# Substitutions in a minibinder against a KaiC-like protein

Target, a KaiC-like domain-containing protein from Haloarculaceae: MSSAGALDDIGDVSNVLVLGPSVDESVDTGCKRLLTAGDEEAVLVVSFMLSPKQWVDGWVERVGDLPEELVVVTTSDAFTQPGETEDDLPDPVTVEYLSSPGDLTGIGMVVSKYLERWHEADREMAVCFDSLTTLLQYGETHSIYRFLHLITTRISGADARAHFHLDPDTQDKQTVSTITSTFQAIARHTDSGWEVKRR

Starting minibinder, 75 residues: MTIDDLFFYFLEIRNAYRARKSRALFRDFNQAVIDALSELRARKTARGDDLQAVSPEEYERVRAQVRPALDRFLA

Here is the predicted structure of the unmutated complex.
């Protein structure tokens, strides 16, 4: 009960920081629980570590049915062969390509596009950002802090639910603390399950 | 000035007026920004230019493209 059940304590908070190790089955279970906590009709994922196919396969394995609309934001090298694209993916999946994980403008424009479209249509929507760990490897830290403030405010304004992954063991304490201050709720993965703190 | 700086500027404006403007005004402003920055990025790619650097000429072009929607948004 203390495991994934603790994630229910997040309630209706718009933006959640998920602290846990990269590439972890328990963290991935928590991710999918957050994305399915409401009756979300539309899901957008920014996926820098997994290809669109890997992410979709993981969803099908862990959740089953896809949402009515699923957008996977990835980089241009997500498919290694010319011409290979989203045709290999199920019908509800759309892939959006960025030139690099550090393209803050590109990320922001894609997120804003779908948030606006889905909000205008009164759709229940969820966002997963996987991960801030990768973003911090590619971008200037000050720009990333500013980006996070702006994008989380945008997400809240669209009445969307979102979570952002960060591996705290890859960052110094000041970086984790600064990022933490941007979020209304923190979900920390521990050996004993999930710990949730609301601000 | 970078393209990120320009994007952040428009996003700050949008966020600052969130509660005070209609959905149609938000949609129109957001779309104008996306259109202008997408066109700028496409032109830079076609030329082989630095995707981040924004010249004064490029800045004025983006500003002019967004201005009608921005004026309505701020009115």
């Amino acid at each position: 009960m203390s495991s994934a059940g603790a994630l229910d304590d997040i309630g209706d908070v718009s933006n959640v920081l998920v602290l846990g190790p990269s590439v972890d089955e328990s963290v991935d279970t928590g991710c999918k629980r957050l994305l399915t906590a409401g009756d979300e009709e539309a899901v957008l994922v920014v996926s820098f570590m997994l290809s669109p196919k890997q992410w979709v396969d993981g969803w099908v394995e862990r959740v089953g049915d896809l949402p009515e609309e699923l957008v996977v934001v990835t980089t241009s090298d997500a498919f290694t062969q010319p011409g290979e694209t989203e045709d290999d993916l199920p019908d509800p999946v759309t892939v959006e390509y960025l030139s690099s994980p550090g393209d803050l403008t590109g990320i922001g424009m894609v997120v804003s596009k779908y948030l606006e479209r889905w909000h205008e249509a009164d759709r229940e929507m969820a966002v997963c950002f996987d991960s801030l760990t990768t973003l911090l490897q590619y971008g200037e830290t000050h720009s990333i802090y500013r980006f996070l403030h702006l994008i989380t405010t945008r997400i809240s304004g669209a009445d969307a639910r979102a979570h952002f992954h960060l591996d705290p063991d890859t960052q110094d304490k000041q970086t984790v603390s600064t990022i933490t201050s941007t979020f209304q709720a923190i979900a920390r993965h521990t050996d004993s399950g999930w710990e949730v703190k609301r601000r | 000035m970078t393209i990120d700086d320009l994007f952040f500027y428009f996003l700050e404006i949008r966020n600052a007026y969130r509660a005070r403007k209609s959905r149609a005004l938000f949609r129109d402003f957001n779309q104008a920004v996306i259109d202008a920055l997408s066109e700028l990025r496409a032109r830079k790619t076609a030329r082989g230019d630095d995707l981040q650097a924004v010249s004064p000429e490029e800045y004025e072009r983006v500003r002019a493209q967004v201005r009608p929607a921005l004026d309505r948004f701020l009115a």

The target site is mostly helical, with nonpolar residues such as Leu104, Met109, Phe147 and Leu150 alongside charged ones such as Asp103, Glu116, Arg146 and Arg154. The binder meets it mainly through helices 1 and 2.

All structures and effects on binding here are computed, not measured. Each mutant is compared with the parent sequence, meaning the best design up to that point.

## Tyr9Gly

What happens when binder Tyr9, in helix 1, loses its side chain?

Prediction: Tyr9Gly ranks better and is carried forward. Both residues only graze target Arg146, while binder Ile3 gains a contact with target Thr105. The benefit may be indirect, since glycine usually destabilizes helices and adds no contact here.

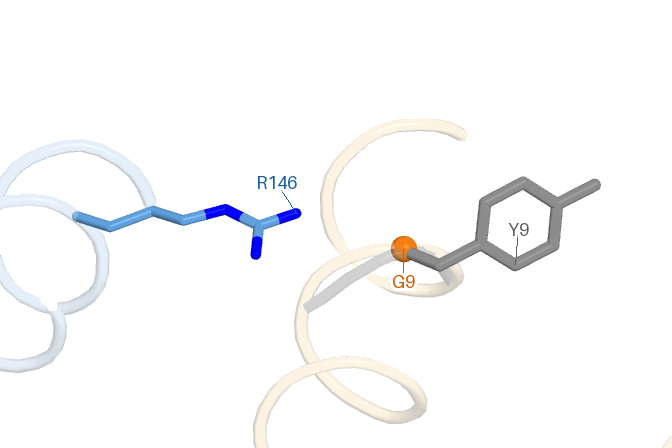
Tyr9Gly near target Arg146, with the old side chain in gray, the new residue in orange and the target in blue. Only one of the repeated predictions is pictured each time, with dashes for its possible hydrogen bonds; the description keeps to bonds found in a majority of the models.

## Arg41Tyr

How does tyrosine fare at binder position 41, in helix 2?

Prediction: Arg41Tyr ranks far lower. Arginine forms a salt bridge with target Asp103 and lies against Met109. Tyrosine still meets Met109 and adds target Thr105, but offers Asp103 only a hydrogen bond, suggesting that the charge pair matters more than extra packing.

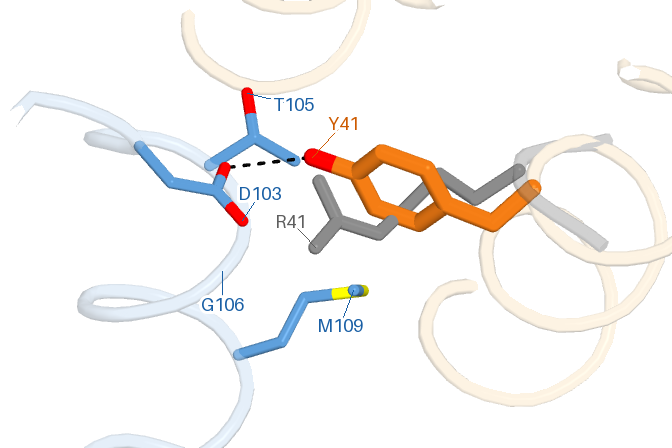
Arg41Tyr with target Asp103, Thr105, Gly106 and Met109.

## Leu11Ile

What if binder Leu11, in helix 1, becomes its isomer?

Prediction: Leu11Ile is computed to be unfavorable. Leucine touches target Leu150 and Arg154, whereas isoleucine keeps only Leu150. Binder Arg14 also loses its contacts with target Glu116 and Arg154, and binder Asn15 its hydrogen bond to the Leu150 backbone. Branching nearer the main chain may disturb the local fit.

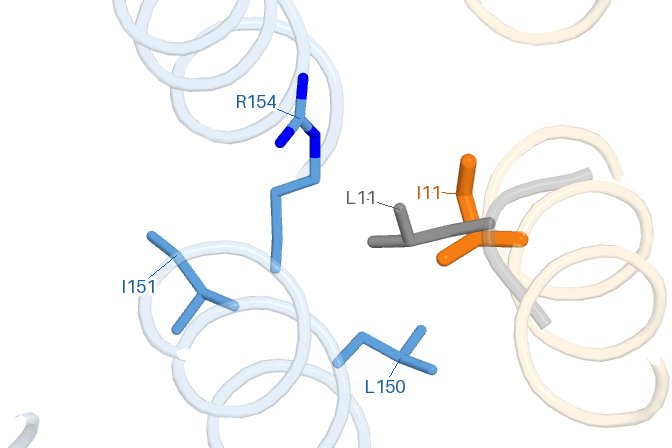
Leu11Ile with target Leu150, Ile151 and Arg154.

## Asp4Met

What does methionine do at binder position 4, early in helix 1?

Prediction: Asp4Met is a far poorer predicted binder. Aspartate hydrogen-bonds to both the side chain and backbone of target Thr105, which a methionine side chain is ill suited to do. The mutant cannot be placed reliably, so loss of this anchor is an inferred explanation.

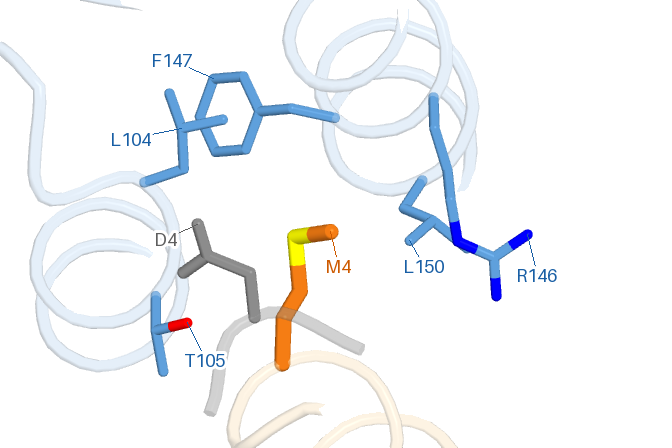
Asp4Met with target Leu104, Thr105, Arg146, Phe147 and Leu150.

## Ile3Ala

What follows from shortening the neighboring binder residue, Ile3?

Prediction: Ile3Ala ranks about the same and is not kept. Side-chain packing against target Thr105 disappears, but the hydrogen bond from the binder backbone to that threonine remains. The packing seems dispensable.

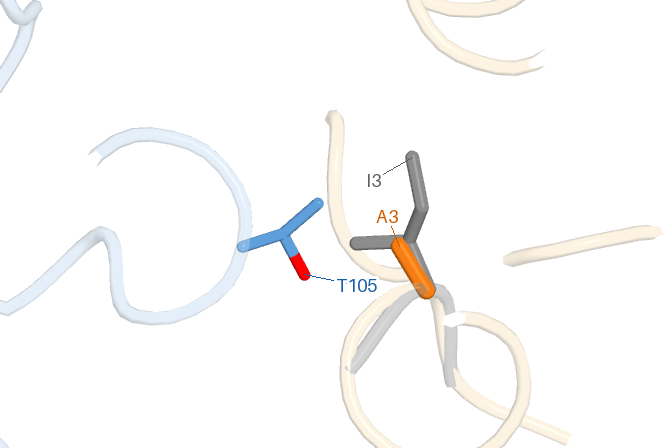
Ile3Ala beside target Thr105.

## Phe8Tyr

What is the effect of adding a hydroxyl to binder Phe8, in helix 1?

Prediction: Phe8Tyr ranks far worse. Phenylalanine nestles among target Leu104, Ser143, Arg146, Phe147 and Leu150. The mutant's position on the target is uncertain, but burying a hydroxyl in this largely nonpolar pocket could cause crowding or leave it without a hydrogen-bond partner.

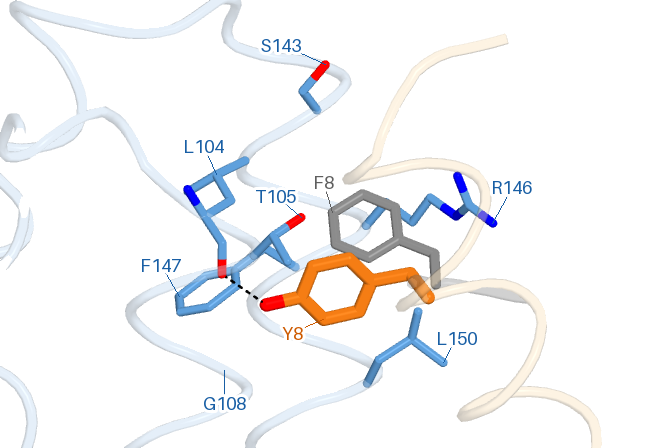
Phe8Tyr with target Leu104, Thr105, Gly108, Ser143, Arg146, Phe147 and Leu150.

## Phe26Gln

How does glutamine compare with binder Phe26, in helix 2?

Prediction: Phe26Gln is computed to be favorable and joins Tyr9Gly in the parent sequence. Either residue makes only marginal contact with target Glu116, so the contacts do not explain the gain.

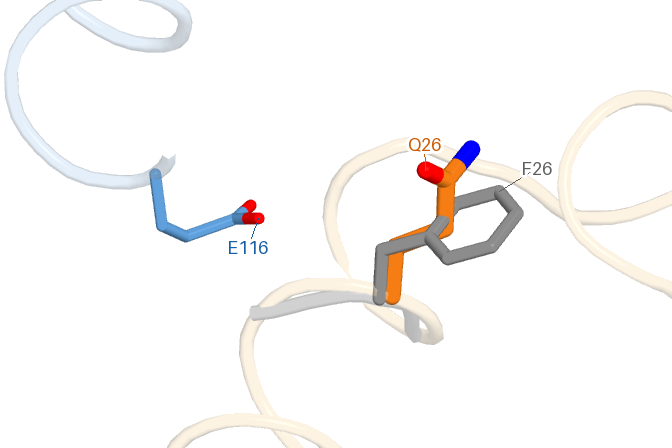
Phe26Gln near target Glu116.

## Ile34Val

What if binder Ile34, in helix 2, is one carbon smaller?

Prediction: Ile34Val ranks lower. Isoleucine rests against target Lys113, while valine meets Met109 instead, and binder Leu11 loses contact with target Arg154. The longer side chain probably fills this space better.

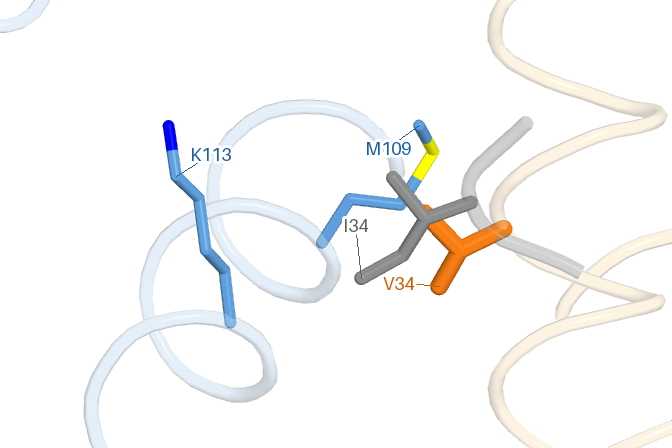
Ile34Val with target Met109 and Lys113.

## Ala24Glu

What does a negative charge do at binder position 24, in helix 2?

Prediction: Ala24Glu is computed to be roughly neutral, and alanine stays. Neither residue contacts the target consistently, which fits the lack of change.

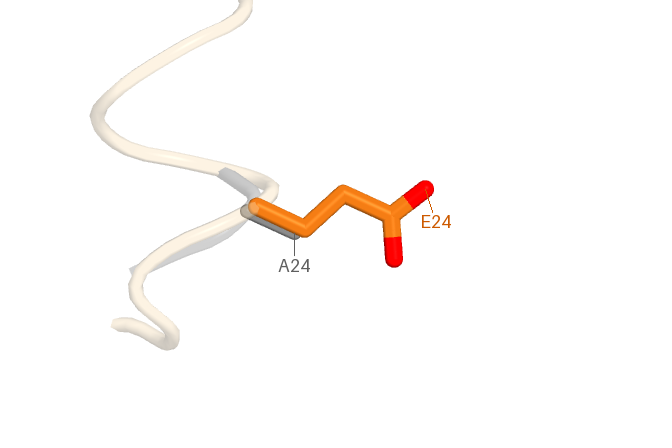
Ala24Glu, with no target residue close enough to draw.

## Leu11Tyr

How does a polar aromatic residue fare at binder position 11?

Prediction: Leu11Tyr ranks far lower. Tyrosine gives up leucine's packing against target Leu150 and Arg154 and merely brushes Ser112. Binder Arg14, Asn15 and Arg18 also lose interactions with target Glu116, Leu150 and Gly157, respectively. The bulky ring may unsettle this whole stretch.

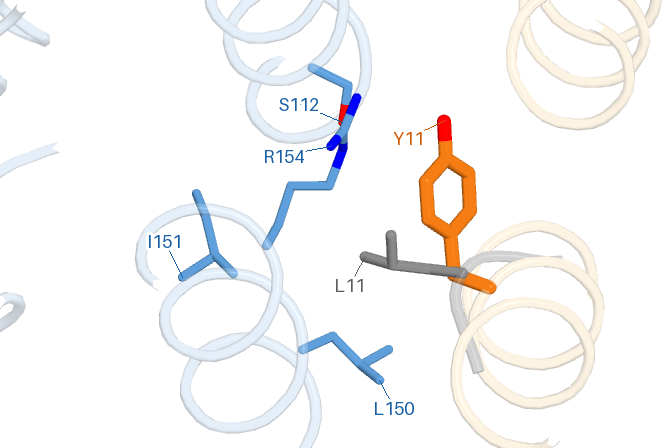
Leu11Tyr with target Ser112, Leu150, Ile151 and Arg154.

## Leu11Phe

And the same ring without the hydroxyl?

Prediction: Leu11Phe is a poorer predicted binder than the parent sequence. Phenylalanine retains target Leu150 but not Arg154, and Leu150 now meets binder Phe7 in place of binder Glu12. Isoleucine, tyrosine and phenylalanine all lose the Arg154 contact, suggesting that leucine's shape matters beyond its hydrophobicity.

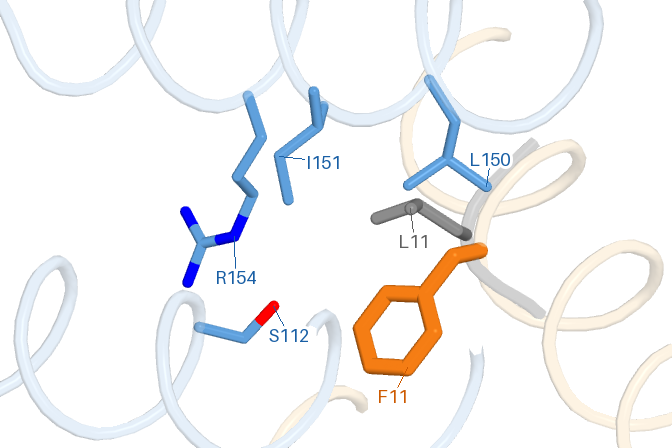
Leu11Phe with target Ser112, Leu150, Ile151 and Arg154.

## Arg23Tyr

What happens when tyrosine replaces binder Arg23, in helix 2?

Prediction: Arg23Tyr ranks about level and is not adopted. Arginine pairs with target Asp122 and contacts His119; tyrosine instead hydrogen-bonds to and lies against target Glu116 and His119. These contacts may offset the losses, which include the salt bridge from binder Arg14 to Glu116.

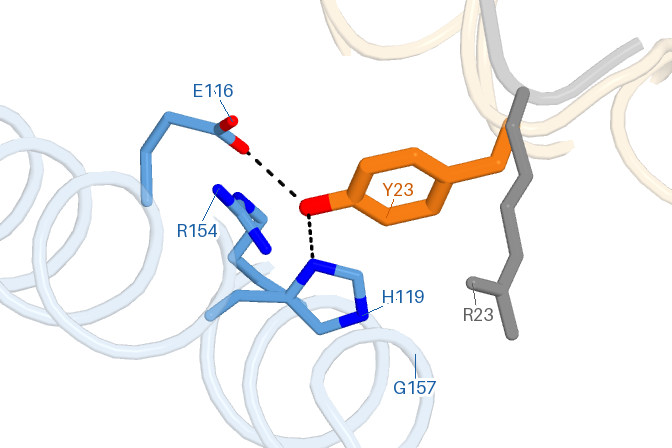
Arg23Tyr, with the old binder laid onto the new pose, near target Glu116, His119, Arg154 and Gly157.

## Arg18Leu

How does leucine compare with Arg18, in the binder's loop?

Prediction: Arg18Leu is computed to be unfavorable. Arginine touches target Gly157 and hydrogen-bonds to its backbone. Leucine only skims target Thr153, and binder Leu11 loses contact with target Arg154. Reach and a hydrogen-bond donor appear useful here.

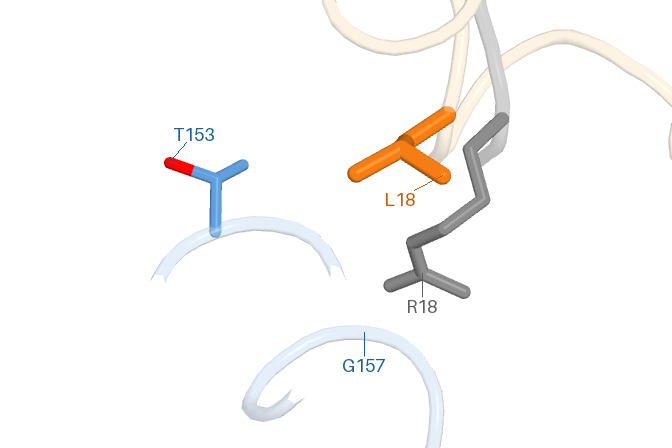
Arg18Leu with target Thr153 and Gly157.

## Arg14Tyr

What does tyrosine do in place of binder Arg14, in helix 1?

Prediction: Arg14Tyr ranks higher and enters the parent sequence. Arginine forms a salt bridge with target Glu116 but also sits against the positive target Arg154. Tyrosine hydrogen-bonds to Glu116 and keeps the Arg154 packing, plausibly engaging both without the repulsion.

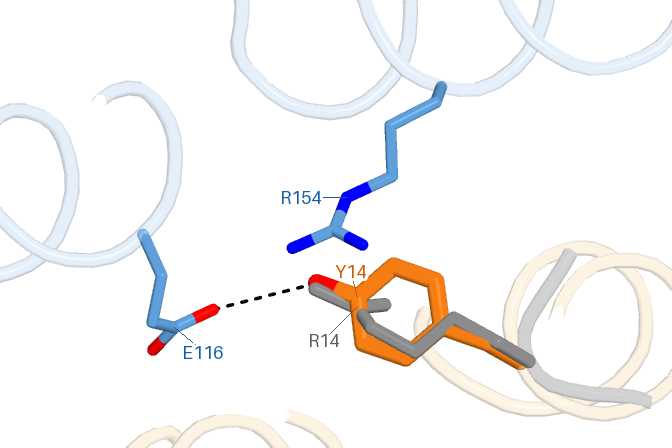
Arg14Tyr with target Glu116 and Arg154.

## Gln26Tyr

What if binder position 26 now takes tyrosine?

Prediction: Gln26Tyr ranks worse. Contact with target Glu116 stays marginal, but binder Arg18 and Arg23 lose hydrogen bonds to the target backbone, and binder Ile34 loses contact with target Met109. Both aromatic residues tried here rank below glutamine, so a ring may interfere indirectly.

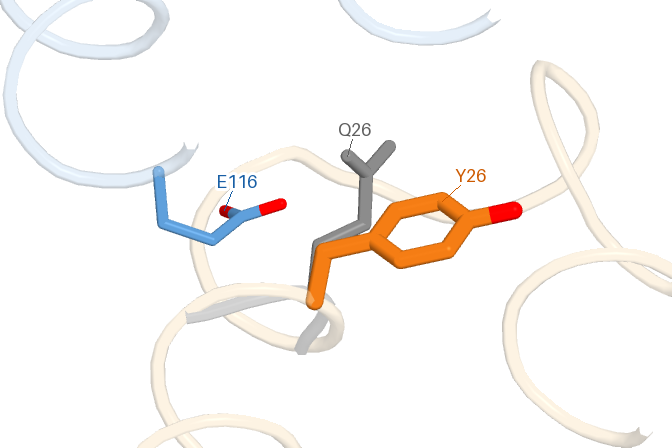
Gln26Tyr near target Glu116.

## Phe10Tyr

How does a hydroxyl on binder Phe10, in helix 1, affect the design?

Prediction: Phe10Tyr leaves the ranking essentially unchanged, and phenylalanine stays. Neither ring makes lasting contact with the target, probably explaining why this position tolerates a hydroxyl when position 8 does not.

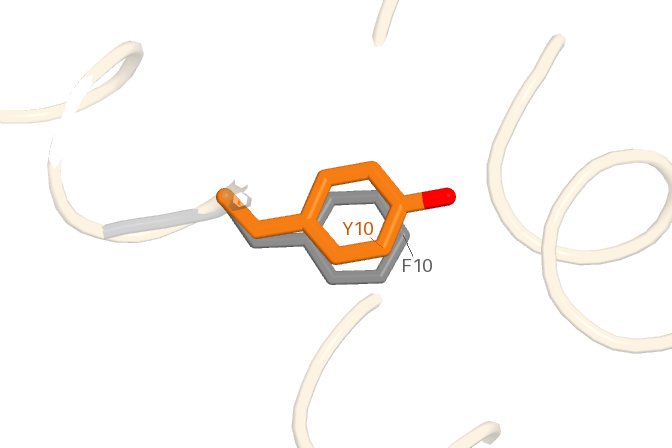
Phe10Tyr, with no target residue near enough to show.

## Tyr9Gly + Phe26Gln + Arg14Tyr

The best design overall carries these three substitutions. It ranks far higher than the start, and its interface is predicted with confidence.

Final sequence: MTIDDLFFGFLEIYNAYRARKSRALQRDFNQAVIDALSELRARKTARGDDLQAVSPEEYERVRAQVRPALDRFLA

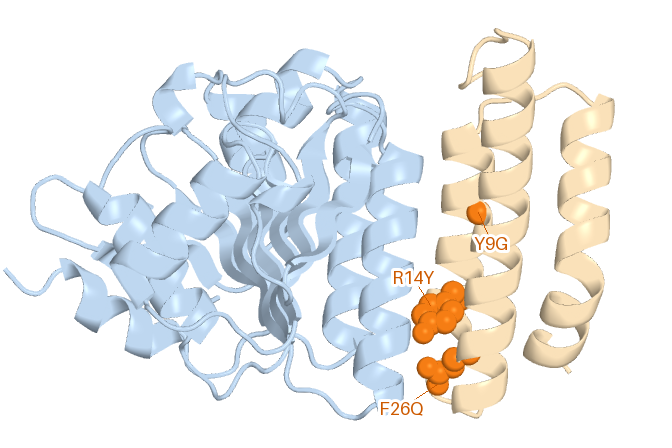
The final complex, with the target pale blue, the binder pale orange and the substituted positions as orange spheres.

## What does this target want from a binder?

On binder helix 1, the predictions favor Asp4 to hydrogen-bond with target Thr105, Phe8 to fill the pocket around target Leu104 and Phe147, and Leu11 to fit against target Leu150 and Arg154. Between the opposite charges of target Glu116 and Arg154, they prefer a neutral tyrosine at binder position 14.

Further along the binder, they favor Arg18 reaching the backbone of target Gly157, Ile34 beside target Met109 and Lys113, and Arg41 paired with target Asp103. At the interface margins, binder Gly9 and Gln26 outrank the aromatic residues tried, for unclear reasons. Binder positions 3, 10, 23 and 24 each tolerate the one substitution tested.

The largest predicted penalties, and the main things to avoid, are methionine at binder position 4 and tyrosine at 8, 11 or 41. Even conservative changes to the shape of binder Leu11 or Ile34 are computed to be unfavorable.